Substitutions in a nanobody modelled against a streptococcal acyl carrier protein

Target, acyl carrier protein from Streptococcus: MTRQAIFEKVVAIAAEYLEEGVVLTEESSVQDGFADSVQLMEFIISLEDAFGIEISDDAVDQFSNLGSVVDYIEANIS

Starting nanobody (VHH): QVQLVETGGGLVQPGGSLRLSCTASGFTGRIRLGTWYRQAPGKQRELVAVILTIYGGTNYTDSVRGRFTISRDNTKNMVYLQMNSLKPEDTAVYYCNVNGRKSWGQGTQVTVSS

The two are predicted to dock like this:
């Protein structure tokens, strides 16, 4: 998958947890972008399912923005 | 293909205690998100308690805070709900969920009645 394709899929998944009309970019905050930690964890588990990868708790702690999520996925789906 | 089985419900007097158990089978990862919901007759299912592996978090709906305690045991793939100081208003079928999956078990009936 191209990096752009990964980003588009991540955005589609994130949108399930966010208000309509929210515009997501690679700079969008992960730690502050969800209503609560339950939504954040559900987002992470949805990413694991969609890409067939594991995302450790330590990795989740390190995510700053969606770009860092995409970087992680790109490095782990191969 | 996660299968959830809730146990531990029963009939109890007000002020009593019950411990609910949630067994997740067909599950090969660790429990990262555990939740308990309940549904009283004629009402919509409501969130009761949540436990997360990140941020050290538990949280509860206001009506049970201080009385109920959620916990998990990854070695047994189990989530628990300790219910103390039970009230008639806690009467419901209780359902667990693990990792935000859309699968639901049969639930376990809790009845609090004098």
């Amino acid at each position: 998958m191209t990096r752009q394709a990964i980003f588009e899929k991540v955005v589609a998944i994130a949108a399930e947890y966010l208000e309509e009309g929210v515009v997501l970019t690679e700079e969008s905050s992960v730690q502050d972008g969800f209503a609560d930690s339950v939504q954040l964890m559900e987002f992470i588990i949805s990413l694991e399912d969609a890409f067939g990868i594991e995302i450790s708790d330590d990795a989740v702690d390190q995510f700053s923005n969606l770009g860092s999520v995409v970087d992680y996925i790109e490095a782990n789906i191969s | 293909q996660v299968q959830l089985v809730e146990t531990g419900g029963g009939l109890v007097q007000p002020g009593g205690s019950l411990r609910l158990s949630c067994t997740a089978s067909g599950f090969t990862g660790r429990i990262r998100l555990g939740t308990w919901y309940r549904q009283a007759p004629g009402k919509q299912r409501e969130l009761v308690a949540v436990i997360l592996t990140i941020y050290g978090g538990t949280n509860y709906t206001d009506s049970v805070r201080g009385r109920f305690t959620i916990s998990r045991d990854n070695t047994k793939n189990m989530v628990y709900l300790q219910m103390n100081s039970l009230k008639p208003e806690d009467t419901a079928v209780y359902y667990c969920n693990v990792n935000g999956r859309k699968s639901w078990g049969q639930g376990t009936q809790v009845t609090v009645s004098s």

The target site was largely helical, with hydrophobic residues (V38, L40, M41, I44, I45, V60) set among acidic ones (E42, E48, D49, D57, D61) and an adjoining loop carrying E54 and I55. All structures and binding changes were computational predictions, and none was measured. Numbering is sequential along each chain rather than by an antibody scheme. Each mutant was compared with the parent, the best design up to that point, and substitutions were kept only where stated.

The first mutant, R32G+I54F, altered CDR1 and CDR2 of the starting nanobody, which had no reliably modelled pose and hence no assignable contacts. Following these substitutions, the binder was predicted to bind less tightly. Its pose was also uncertain, leaving the loss unexplained.

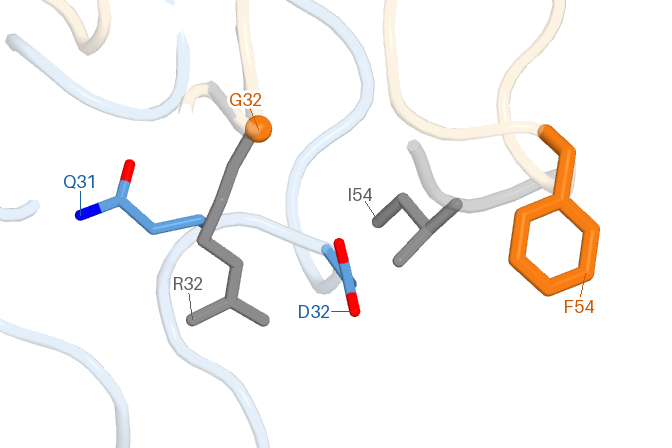
R32G+I54F with target Q31 and D32, the old binder overlaid on the new pose (old side chains gray, new ones orange, target residues blue). Here and below, any dashes link polar atoms that lie close in one sampled model; the text counts only contacts that most of the models share.

L33Y+L52V put an aromatic ring in CDR1 and shortened a CDR2 side chain. The binder bearing it was predicted to engage the target about as tightly as the parent. Neither could be placed reliably.

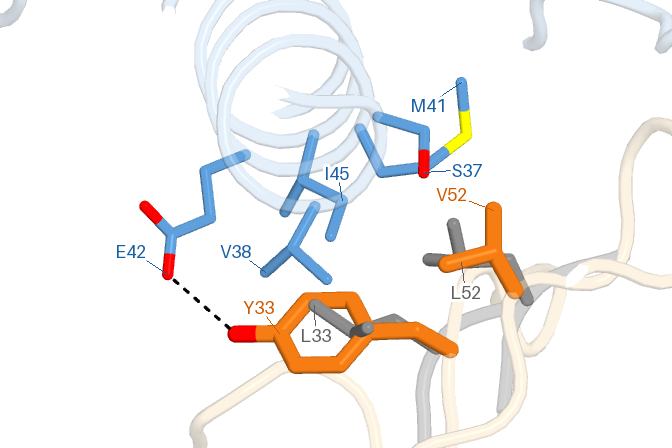
L33Y+L52V with target S37, V38, M41, E42 and I45.

N99I exchanged a CDR3 amide for a hydrophobic side chain. Computed binding was essentially unaltered, and the pose stayed unresolved.

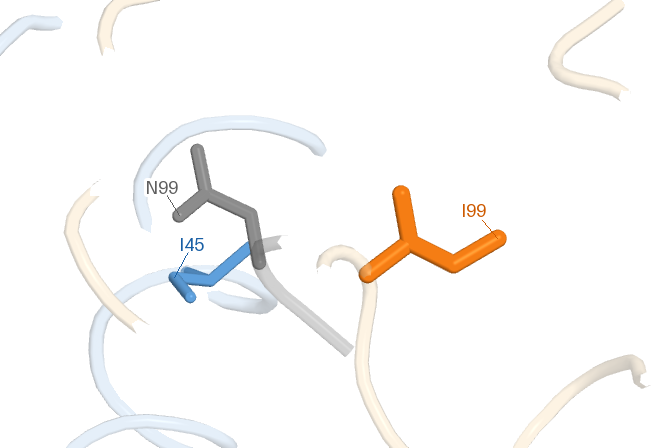
N99I with target I45.

R30G+V50I+L52F+I54L removed a CDR1 charge and reshaped hydrophobic side chains in CDR2. The predicted outcome was a loss of affinity, with no dependable contacts to account for it.

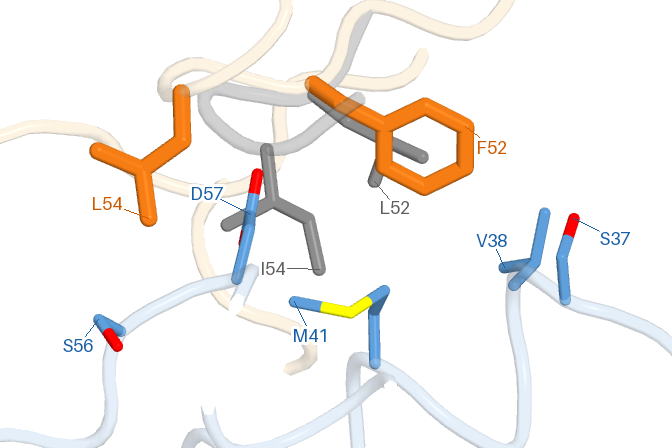
I54L and L52F with target S37, V38, M41 and D57, the old binder overlaid on the new pose.

Y55F removed a hydroxyl from CDR2. Following this substitution, the binder was expected to bind about as tightly as the parent, still without a settled orientation.

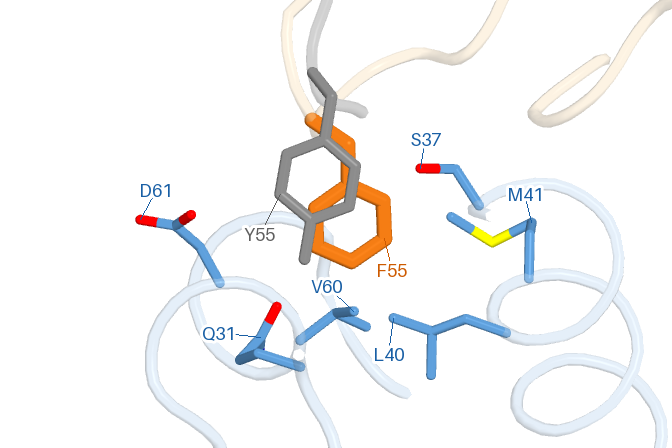
Y55F with target Q31, S37, L40, M41, V60 and D61.

I54A+G100R trimmed a CDR2 side chain and added a positive charge to CDR3. This mutant engaged the target less tightly in the model. Its placement was too uncertain to implicate either substitution.

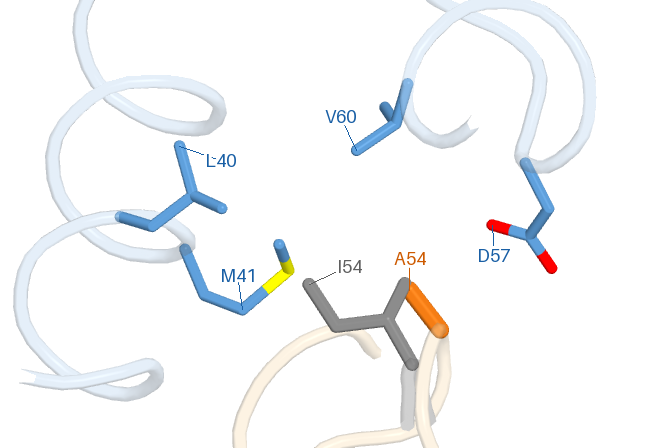
I54A with target L40, M41, D57 and V60.

G29R replaced a CDR1 glycine with a long, basic side chain. Computed binding was tighter, and the mutant became the parent. The nanobody now had a defined pose, although R29 itself made no persistent contact. Added positive charge near an acidic surface, or a less flexible loop, may have been responsible.

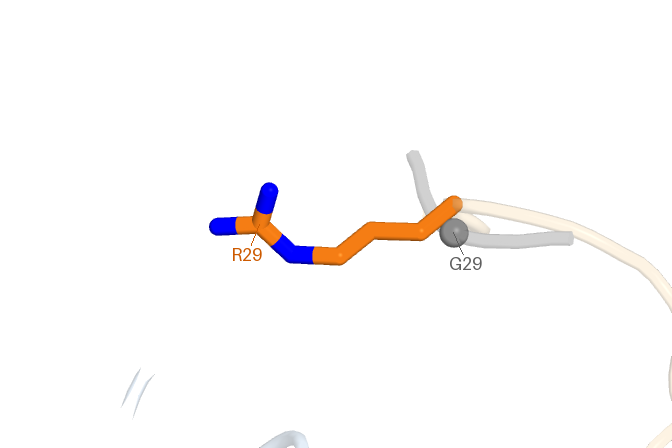
G29R, with the old binder overlaid on the new pose and no target residue near enough to be drawn.

In L33M+I54L, the outgoing L33 had rested against target V38 and E42, and I54 against target M41 and D57. The predicted outcome was a loss of affinity. The pose became uncertain again, so the contacts could not distinguish the two substitutions.

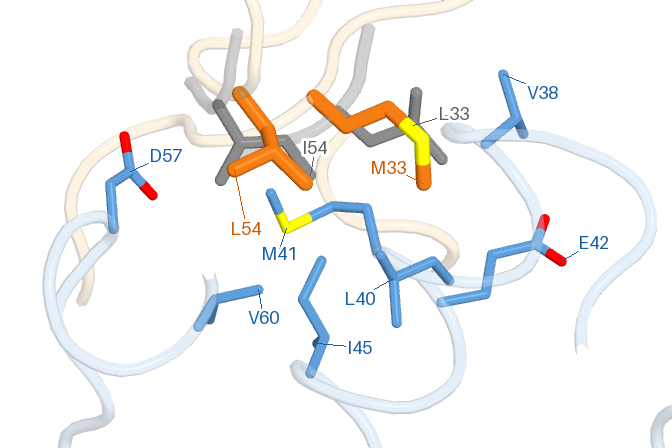
L33M+I54L with target V38, M41, E42, I45, D57 and V60.

R30S+R32K+T53S+Y55W changed CDR1 and CDR2 together. R30 had formed salt bridges with target E48 and E54. R32 had lain against target M41 and I45, paired with E48 and D57, and hydrogen-bonded to the I55 backbone. T53 had hydrogen-bonded to target D57, while Y55 had bonded to target Q31 and touched L40. Following these substitutions, the binder was predicted to bind more tightly, and it became the parent.

S30 hydrogen-bonded to target E54, and S53 kept the bond to D57. K32 retained the target E48 salt bridge and I55 backbone bond, without the D57 pairing, and lay along M41, I44, I45 and E48. W55 covered target S37, L40, M41 and V60 and hydrogen-bonded to D61, while binder L52 gained contact with target M41. Broader hydrophobic coverage plausibly helped, but no single substitution could be credited.

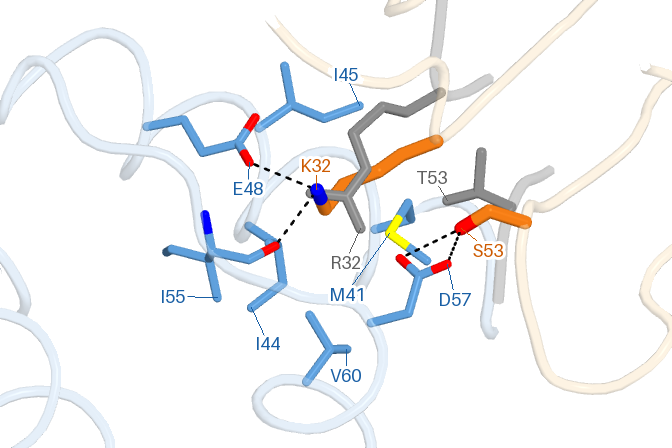
R32K and T53S with target M41, I44, I45, E48, I55 and D57.

I54L was then made alone, where the isoleucine had contacted target M41, D57 and V60. The binder bearing it was predicted to engage the target less tightly. L54 no longer reached target V60, and neighboring W55 lost its packing against target L40, M41 and V60. The β-branched shape of isoleucine probably both fitted this spot and helped seat the tryptophan.

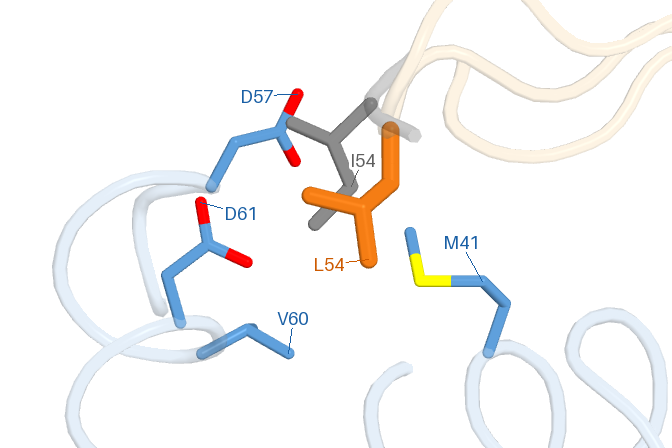
I54L with target M41, D57, V60 and D61.

R29N+L33F+V50T+W55F replaced an arginine that in this parent touched target E48 and formed a salt bridge with D49. L33 had only grazed target V38, E42 and I45, V50 had grazed V38, and W55 had spanned S37, L40, M41 and V60 while bonding to D61. Computed binding was much weaker.

N29 hydrogen-bonded to target E48 and touched E54 but made no salt bridge. F55 retained only target S37 and L40. Binder S30 lost its bond to target E54, and K32 its packing against target I44 and E48. F33 now lay against target M41, E42 and I45, and T50 remained marginal. Losing the charge and the indole probably mattered, although neither was isolated.

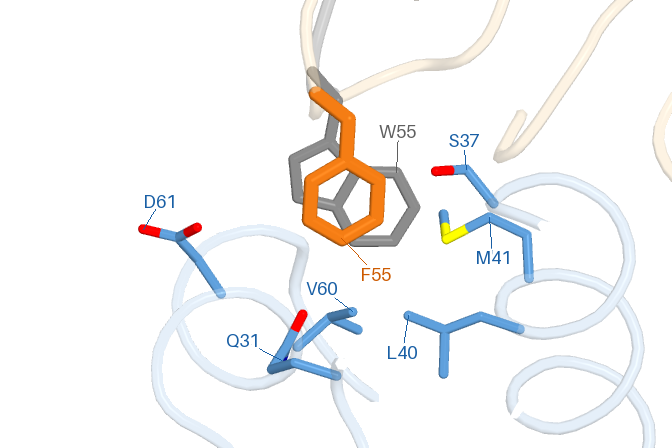
W55F with target S37, L40, M41, V60 and D61.

S30T+L33M+S53P+I54N altered the serines bonded to target E54 and D57, the lightly engaged L33, and the isoleucine contacting target M41, D57 and V60. The predicted outcome was a large loss of affinity, and no reliable pose remained. Proline lacks the serine hydroxyl and asparagine suits hydrophobic neighbors poorly, so either could have contributed.

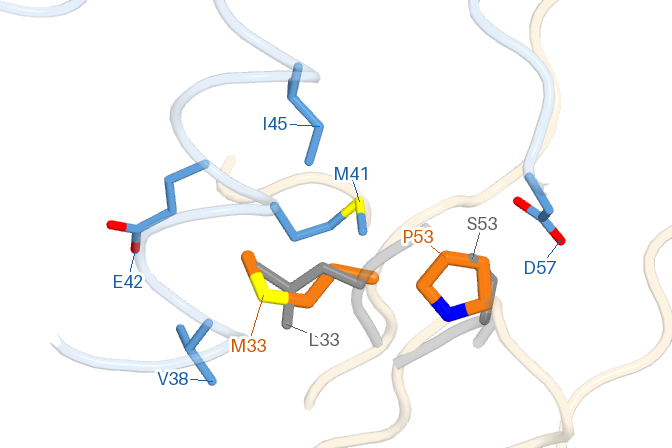
L33M and S53P with target V38, M41, E42, I45 and D57.

L33M alone replaced the leucine that skimmed target V38, E42 and I45. Following this substitution, the binder was expected to bind about as tightly as the parent. M33 rested against target E42. This tolerance suggested that the other substitutions had driven the losses in earlier mutants containing L33M.

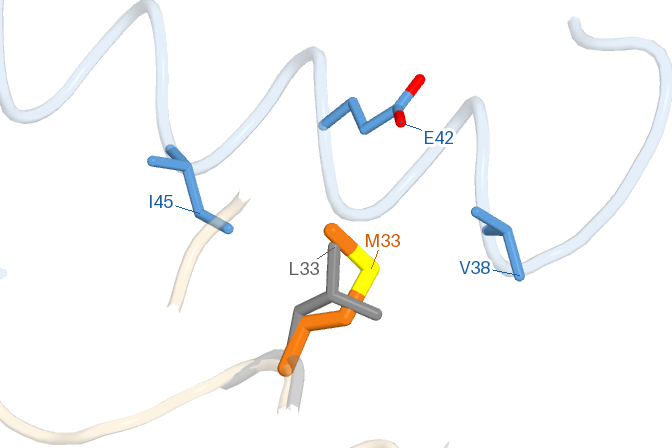
L33M with target V38, E42 and I45.

S30T+K32T+L52V+S53A changed both serines bonded to target E54 and D57, the lysine linking target E48 and I55 to the hydrophobic patch, and a leucine contacting target S37, V38 and M41. This mutant engaged the target far less tightly in the model and could not be placed reliably. Removing the lysine's charge and reach and the S53 hydroxyl offered plausible but unseparated causes.

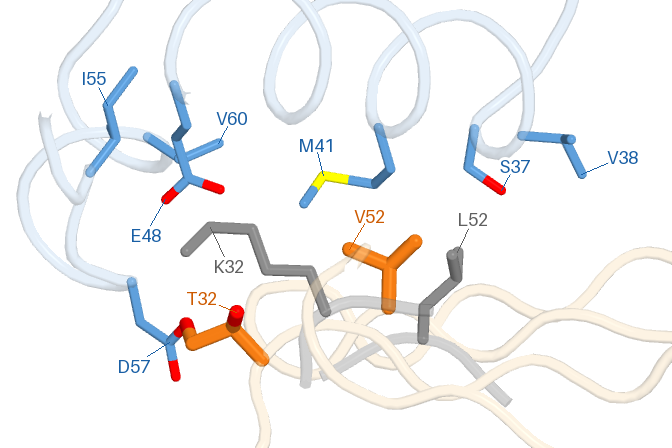
K32T and L52V with target S37, V38, M41, E48, I55 and D57.

G56N+G100L replaced glycines in CDR2 and CDR3, neither of which had made a stable contact. Computed binding was much tighter, and the mutant became the parent. L100 lay against target E42 and I45, while N56 stayed unengaged. Binder L33 also settled onto target I45, and S30 added a backbone hydrogen bond to target E54. Covering I45 was the likeliest explanation, though an effect of N56 on loop shape could not be excluded.

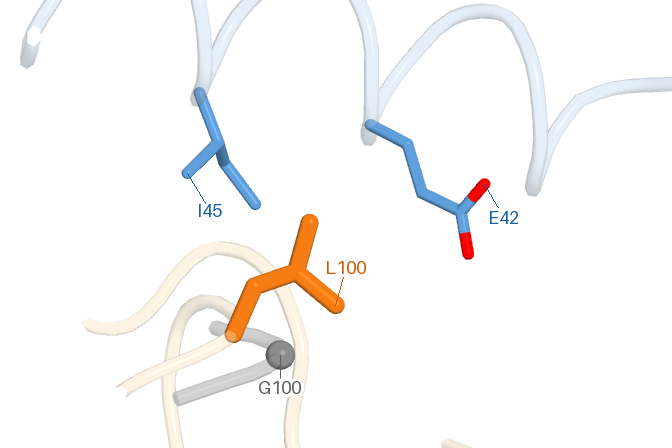
G100L with target E42 and I45.

In R29G+L52V, the outgoing R29 had paired with target D49, bonded to the E48 backbone and leaned on E48 and E54, while L52 had contacted target S37, V38 and M41. The predicted outcome was a large loss of affinity. V52 kept the same partners and V50 gained contact with target V38, but G29 merely brushed target E54. Binder S30 lost its bonds to target E54, and K32 lost a salt bridge it had made with target D57. This pattern suggested that R29 had steadied CDR1, although L52V was not tested alone.

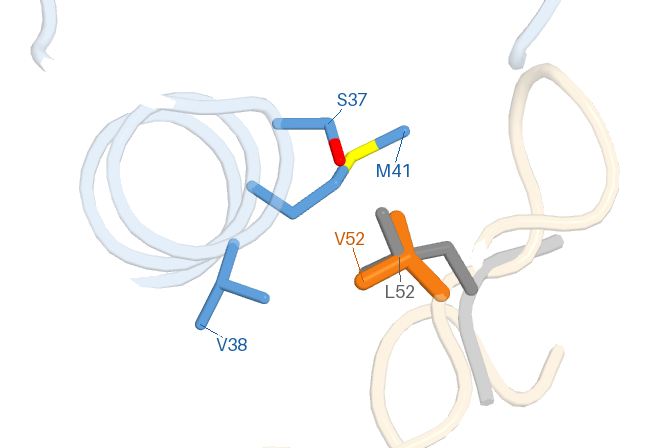
L52V with target S37, V38 and M41.

K32I+I54K exchanged a basic and a hydrophobic residue. K32 had paired with target E48 and D57, bonded to the I55 backbone and lain along M41, I44 and I45, and I54 had contacted target M41, D57 and V60. Following the exchange, the binder was predicted to bind far less tightly, and its pose became uncertain. Despite the unchanged net charge, isoleucine could not form the salt bridges, and lysine probably suited the surface around target M41 and V60 poorly.

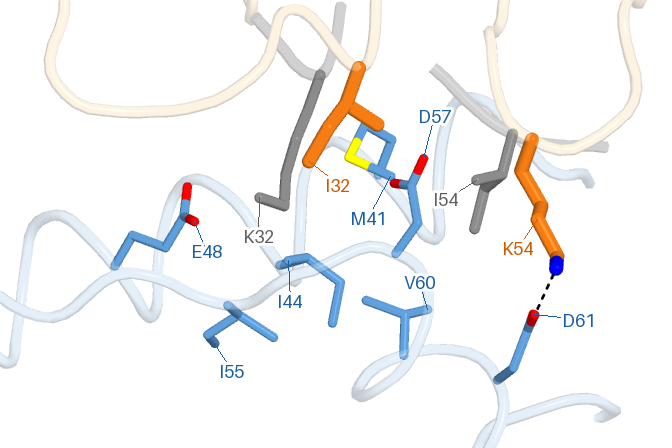
K32I+I54K with target M41, I44, E48, I55, D57 and V60.

The best design carried G29R+R30S+R32K+T53S+Y55W+G56N+G100L. It had a confidently modelled interface and was predicted to bind far more tightly than the starting nanobody.

Final nanobody: QVQLVETGGGLVQPGGSLRLSCTASGFTRSIKLGTWYRQAPGKQRELVAVILSIWNGTNYTDSVRGRFTISRDNTKNMVYLQMNSLKPEDTAVYYCNVNLRKSWGQGTQVTVSS

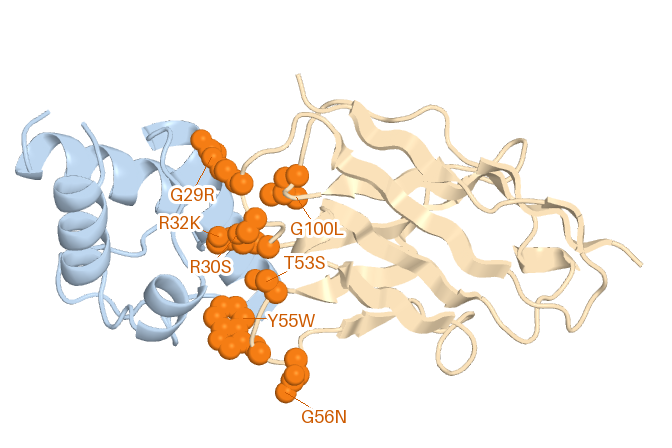
The final complex, with the target pale blue, the binder pale orange and side chains that differ from the start as orange spheres.

The predictions favored hydrophobic coverage of the target's helical patch, bordered by basic and hydrogen-bonding groups facing its acidic residues. In CDR1, this meant arginine at 29 for target D49, serine at 30 for target E54, and lysine at 32, long enough to cross target M41, I44 and I45 and reach E48 and D57. In CDR2, it meant an aliphatic residue at 52 against target V38 and M41, a hydroxyl at 53 for target D57, isoleucine at 54 against target M41 and V60, and tryptophan at 55 for target L40, M41, V60 and D61. In CDR3, L100 and N99 covered target I45, and R101 paired with target D49. Binder position 33 accepted leucine or methionine.

The predictions disfavored replacing binder I54, even with leucine. On the evidence of combined substitutions only, they also argued against removing the positive charge at 29 or 32, losing the hydroxyl at 53, or shrinking W55.